Interviewer: The surface in question is a patch of helices and adjoining loops on a Spo0A C-terminal domain-containing protein from Oscillospiraceae. The binder is an antibody Fv.

The target sequence is: MVAVNHKKGVIVVTDIYDILSRLGVVRKYLGRDYLAYSIRITLQNENYFFLVTKCLYPDVASHFNTNWKRVERDIRTAVKAAWKSNRAYLEELACRPLNDPPKPIEFIDIIVTYLIREKAAAPCWKARAE

The starting binder is: VH: EVQLVESGGGLVKPGGSLRLSCAASGFTFSEATMNWVRQAPGKGLEWVGRIEIKAFGYPTDYAAPVKGRFTISRDDSKNTLYLQMNSLKSEDTAVYYCTTLGFVYVYPLNSAYWGQGTLVTVSS VL: QSVLTQPPSVSGAPGQRVTISCTGSSSNIVRGFDVYWYQQLPGTAPKLIIYGNSKRPSGVPDRFSASKSGPSASLAITGLQAEDEADYYCQSTDPSSAHVLVFGTGTKVTVL

Designer: All structures and outcomes here are computed predictions, not measurements. H: and L: mark the binder's heavy and light chains, each numbered sequentially, and target residues have no prefix. Initially, H:E31 rests against V12.

Interviewer: Round one is D to N at position L:34, in CDR-L1, where the aspartate has no stable contact. Does the binder attach better?

Designer: No, it is predicted to attach less well. It cannot be placed reliably, so contacts offer no explanation. The start remains our working design, which changes only when a round improves on it.

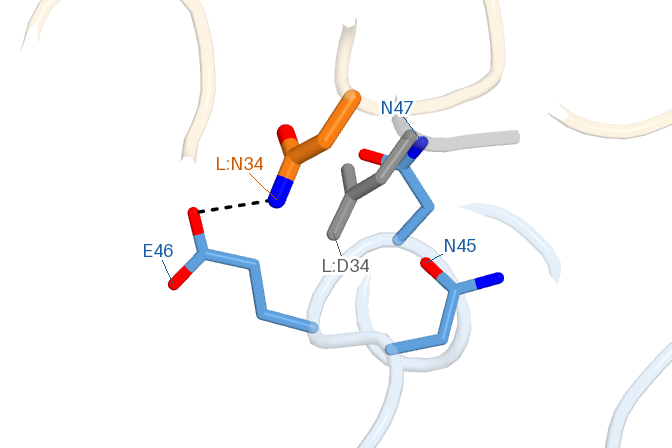
D to N at position L:34 near N45, E46 and N47, with the old side chain gray, the new one orange and target residues blue. Here and below, any dashes link polar atoms that lie close in one sampled model; the text follows the consensus of the predictions, so the two can differ.

Interviewer: Next come T to A at position H:33 and T to H at position L:93. Neither threonine holds a lasting contact. Is binding tighter?

Designer: No, predicted binding is weaker. No dependable pose emerges, and the mutations' effects cannot be separated.

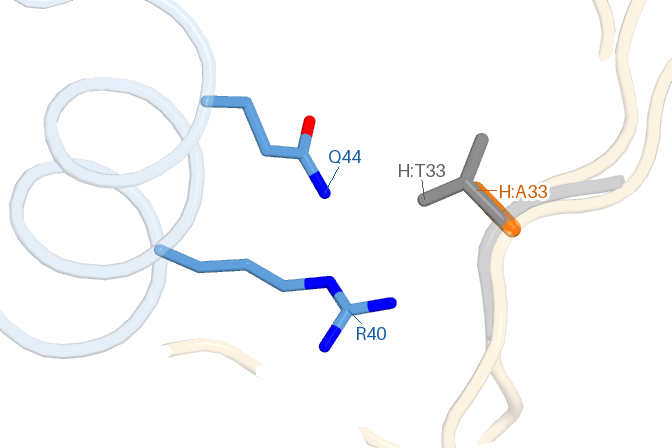
T to A at position H:33, overlaid on the earlier pose near R40 and Q44.

Interviewer: Take L to R at position H:109 with Y to R at position L:36, neither in regular contact beforehand. Beneficial, detrimental or neutral?

Designer: Strongly detrimental in the prediction, with no trustworthy pose. Adding charges near where the antibody chains meet may disturb their loops.

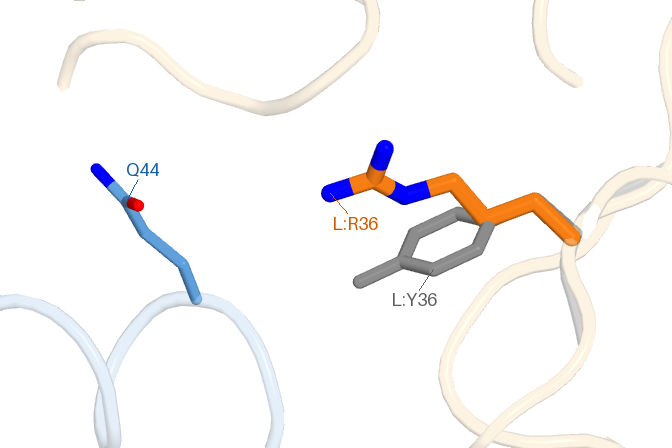
Y to R at position L:36, overlaid on the earlier pose near Q44.

Interviewer: In CDR-H3, H:Y105 grazes V10 and I11. Does Y to F at position H:105 improve attachment?

Designer: No, modelled attachment is far poorer, and placement is uncertain. Only a hydroxyl is removed, so that group may matter, though those faint contacts don't show why.

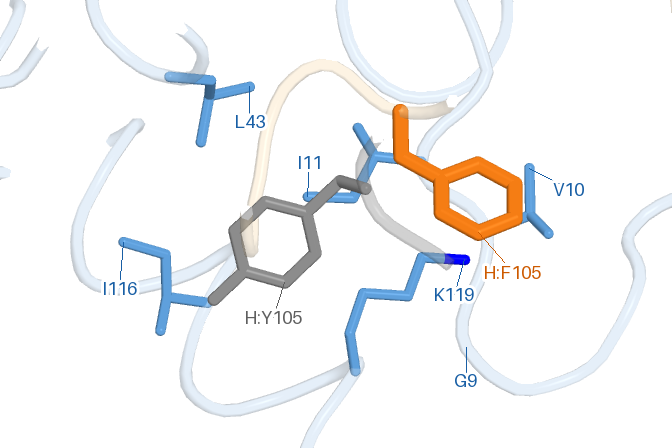
Y to F at position H:105, overlaid on the earlier pose near V10, I11 and L43.

Interviewer: What about G to S at position H:26, a CDR-H1 glycine without a stable contact? Does that bind more tightly?

Designer: No, computed binding is weaker. Serine finds no partner either, although H:Y107 now meets K119. The contacts leave the decline unexplained.

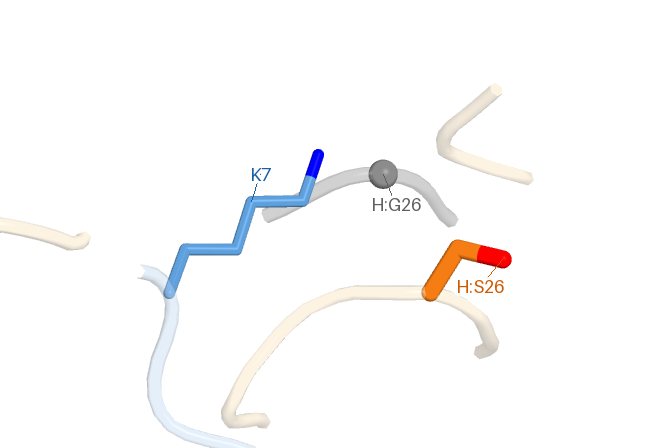
G to S at position H:26, shown with K7.

Interviewer: Round six pairs F to I at position H:27 with D to Y at position L:34. Neither old residue consistently touches the target. Which label fits?

Designer: Beneficial, as predicted, and both enter the working design. The pose shifts. L:Y34 lies against E46, N47 and F50, with a backbone hydrogen bond to N47, while H:I27 only brushes K7. Elsewhere, H:T33 meets Q44, L:F33 meets N47, and H:F56 gains a backbone hydrogen bond to H63. The tyrosine ring plausibly covers surface that aspartate cannot, and avoids a negative charge beside E46, but this round cannot divide the credit.

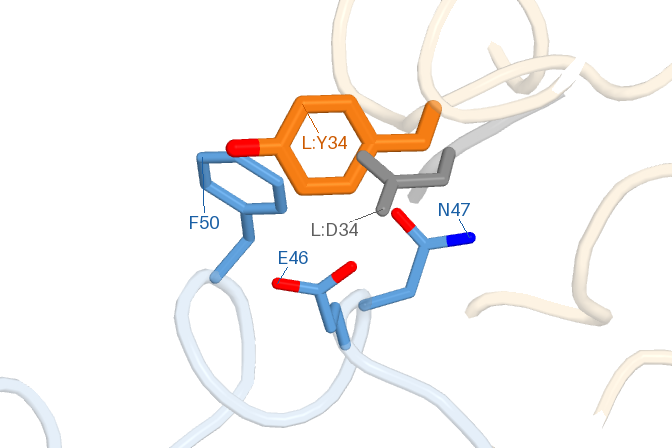
D to Y at position L:34 beside E46, N47 and F50, with the old binder overlaid on the new pose.

Interviewer: With that tyrosine against E46, N47 and F50, does Y to N at position L:34 attach better?

Designer: No, it is predicted to attach far less well. Asparagine merely skims N45, E46 and N47. Despite some new contacts elsewhere, L:F33 leaves F50, H:T33 stops packing against Q44, and L:T93 loses its hydrogen bond to N45. A small polar side chain seems unable to support this patch.

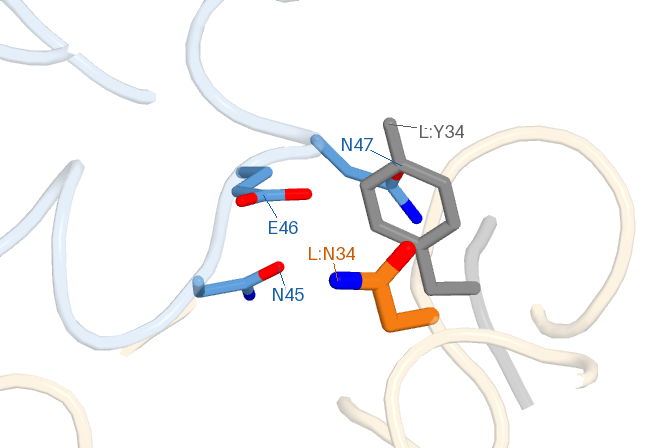
Y to N at position L:34 beside N45, E46 and N47, with the old binder overlaid on the new pose.

Interviewer: Now A to W at position H:32 and T to H at position L:93. The alanine brushes R40, while the threonine hydrogen-bonds to N45 and rests against N47. Is binding tighter?

Designer: No, modelled binding is much weaker. Tryptophan still only brushes R40, and histidine leans on N45 without the hydrogen bond. Packing of H:T33 against Q44 and L:F33 against F50 also disappears. Either larger residue could be upsetting the fit.

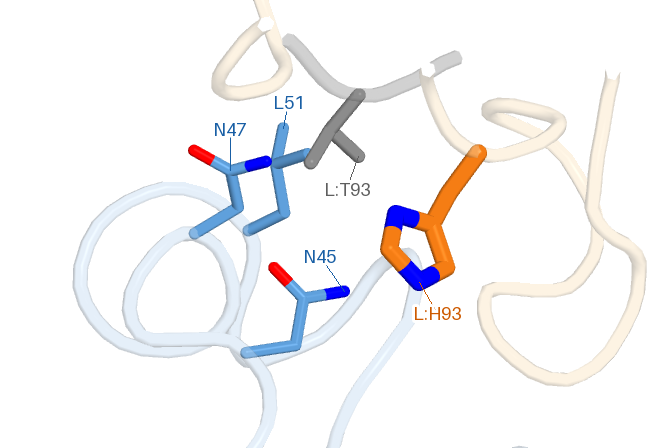
T to H at position L:93, with N45, N47 and L51.

Interviewer: How would you label Y to L at position L:34, replacing the ring that covers E46, N47 and F50?

Designer: Detrimental, by prediction. Leucine keeps E46, F50 and the backbone hydrogen bond, but no longer packs against N47. The setback is smaller than with asparagine, suggesting that hydrophobic bulk helps and tyrosine's broad ring fits better still.

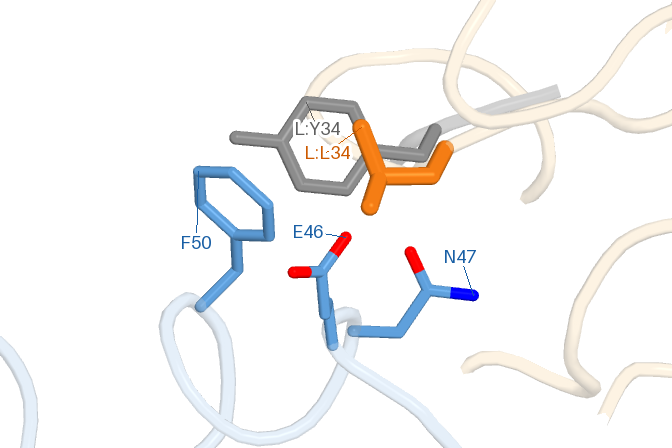
Y to L at position L:34, with E46, N47 and F50.

Interviewer: H:T33 hydrogen-bonds to R40 and Q44 and sits against Q44, while L:S96 grazes K54 and C55. Do T to Y at position H:33 and S to Y at position L:96 improve attachment?

Designer: No, expected attachment is far poorer, with no reliable pose. Tyrosine may be too large for threonine's polar niche, though either mutation could be responsible.

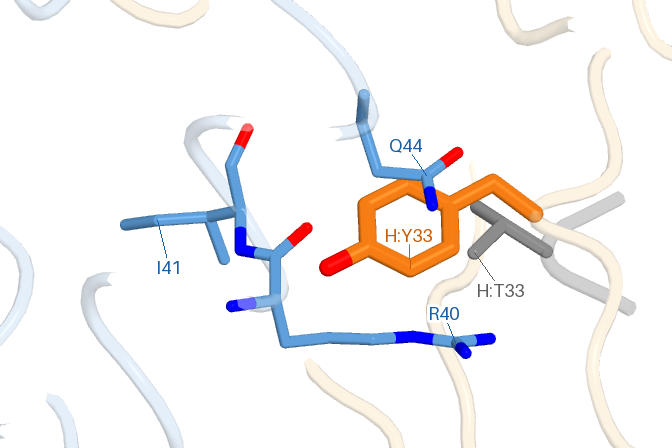
T to Y at position H:33, overlaid on the earlier pose near R40, I41 and Q44.

Interviewer: In CDR-H2, H:E52 lies against R40 and forms a salt bridge with it. Does E to G at position H:52 tighten binding?

Designer: No, predicted binding is far weaker, and the binder has no convincing placement. Glycine offers neither charge nor side-chain packing, so losing the R40 pairing is the likely cause.

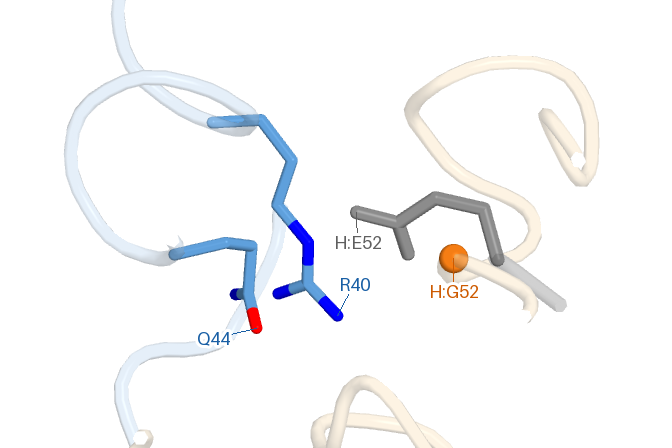
E to G at position H:52, overlaid on the earlier pose near R40 and Q44.

Interviewer: Choose a label for G to I at position L:32, a CDR-L1 glycine that just reaches F50.

Designer: Beneficial in the prediction, so it joins the working design. Isoleucine settles against F50, probably burying more of that hydrophobic ring than glycine can.

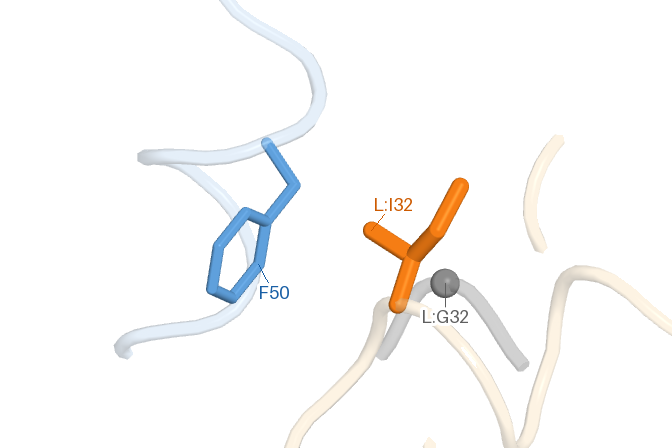
G to I at position L:32, with F50.

Interviewer: In CDR-L3, L:T93 still bonds to N45 and touches N47, while L:P95 skims L51 and C55. Is attachment better with T to H at position L:93 and P to F at position L:95?

Designer: No, computed attachment is much worse. Histidine packs against and hydrogen-bonds to both N45 and N47, but phenylalanine only grazes K54, L:F33 loses F50, and L:A98 loses Y48. Lost packing may outweigh the added bond, and removing proline may loosen the loop. Neither mutation is isolated.

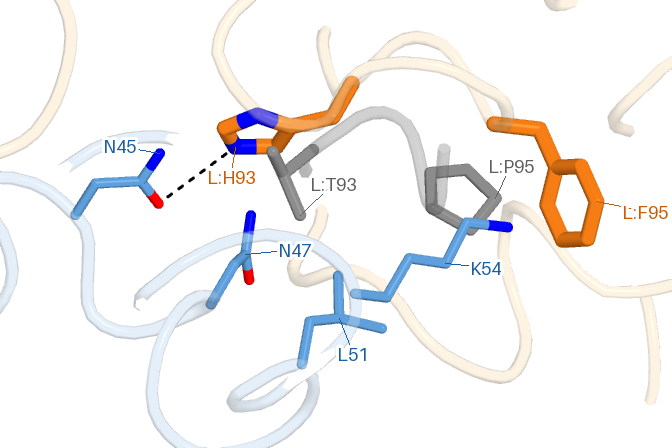
T to H at position L:93 and P to F at position L:95, with N45, N47, L51 and K54.

Interviewer: Consider E to I at position H:52 with F to W at position H:56. The glutamate pairs with R40. The phenylalanine nestles among V13, A36, Y37 and R40, with its backbone bond to H63. Is binding tighter?

Designer: No, it is predicted to be far weaker, without a dependable pose. Isoleucine cannot form the salt bridge, which fits the glycine result. Tryptophan might also crowd its site, but its own effect is unknown.

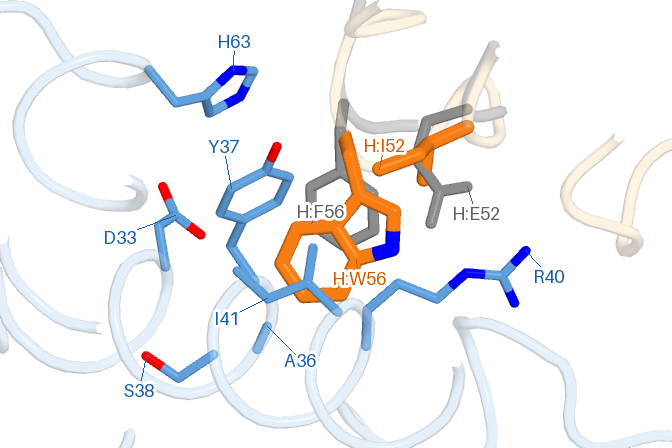
E to I at position H:52 and F to W at position H:56, overlaid on the earlier pose near A36, Y37, R40 and H63.

Interviewer: Which label suits T to R at position H:33 with S to G at position L:96? The threonine now bonds to R40 and rests against Q44, and the serine brushes C55.

Designer: Severely detrimental, as modelled, with placement unresolved. An arginine beside R40 could bring repulsion and crowding, although the glycine may contribute too.

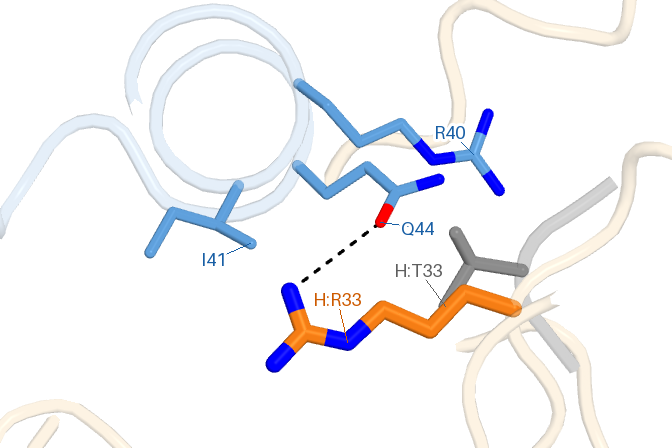
T to R at position H:33, with R40, I41 and Q44.

Interviewer: L:S92 lightly touches N47. Does S to G at position L:92 make the binder attach better?

Designer: No, it is expected to attach less well. Glycine keeps no stable contact. CDR-L3 might become more flexible, but losing so faint a contact explains little.

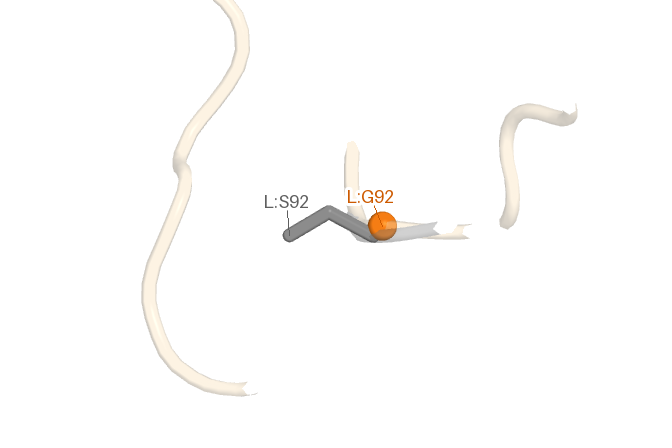
S to G at position L:92, with the old binder overlaid on the new pose.

Interviewer: Which design is best overall?

Designer: The one carrying F to I at position H:27, G to I at position L:32 and D to Y at position L:34. It is predicted to bind far better than the start, with a confidently modelled interface.

Its sequence is: VH: EVQLVESGGGLVKPGGSLRLSCAASGITFSEATMNWVRQAPGKGLEWVGRIEIKAFGYPTDYAAPVKGRFTISRDDSKNTLYLQMNSLKSEDTAVYYCTTLGFVYVYPLNSAYWGQGTLVTVSS VL: QSVLTQPPSVSGAPGQRVTISCTGSSSNIVRIFYVYWYQQLPGTAPKLIIYGNSKRPSGVPDRFSASKSGPSASLAITGLQAEDEADYYCQSTDPSSAHVLVFGTGTKVTVL

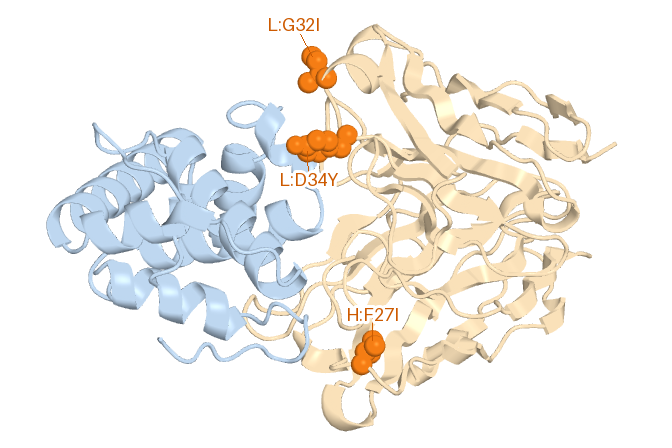
The final complex, with the target pale blue, the binder pale orange and side chains that differ from the start as orange spheres.

Interviewer: So what does this target want from a binder?

Designer: The predictions favor covering two patches. Around E46, N47 and F50, they favor hydrophobic and aromatic side chains: isoleucine at L:32, phenylalanine at L:33 and tyrosine at L:34, where leucine falls short and asparagine far shorter. Around R40, they favor an acidic partner at H:52, supported by the small, hydrogen-bonding H:T33 and by the ring of H:F56 against V13, A36 and Y37. Hydrogen bonds from H:E31 to V13 and R40, L:T93 to N45, and L:H99 to D59 extend the interface.

The predictions argue against removing the R40 salt bridge and, for less clear reasons, against the mutations at H:Y105, H:G26 and L:S92. Bulky replacements for H:T33 or L:T93 also look risky, though that evidence comes only from paired mutations.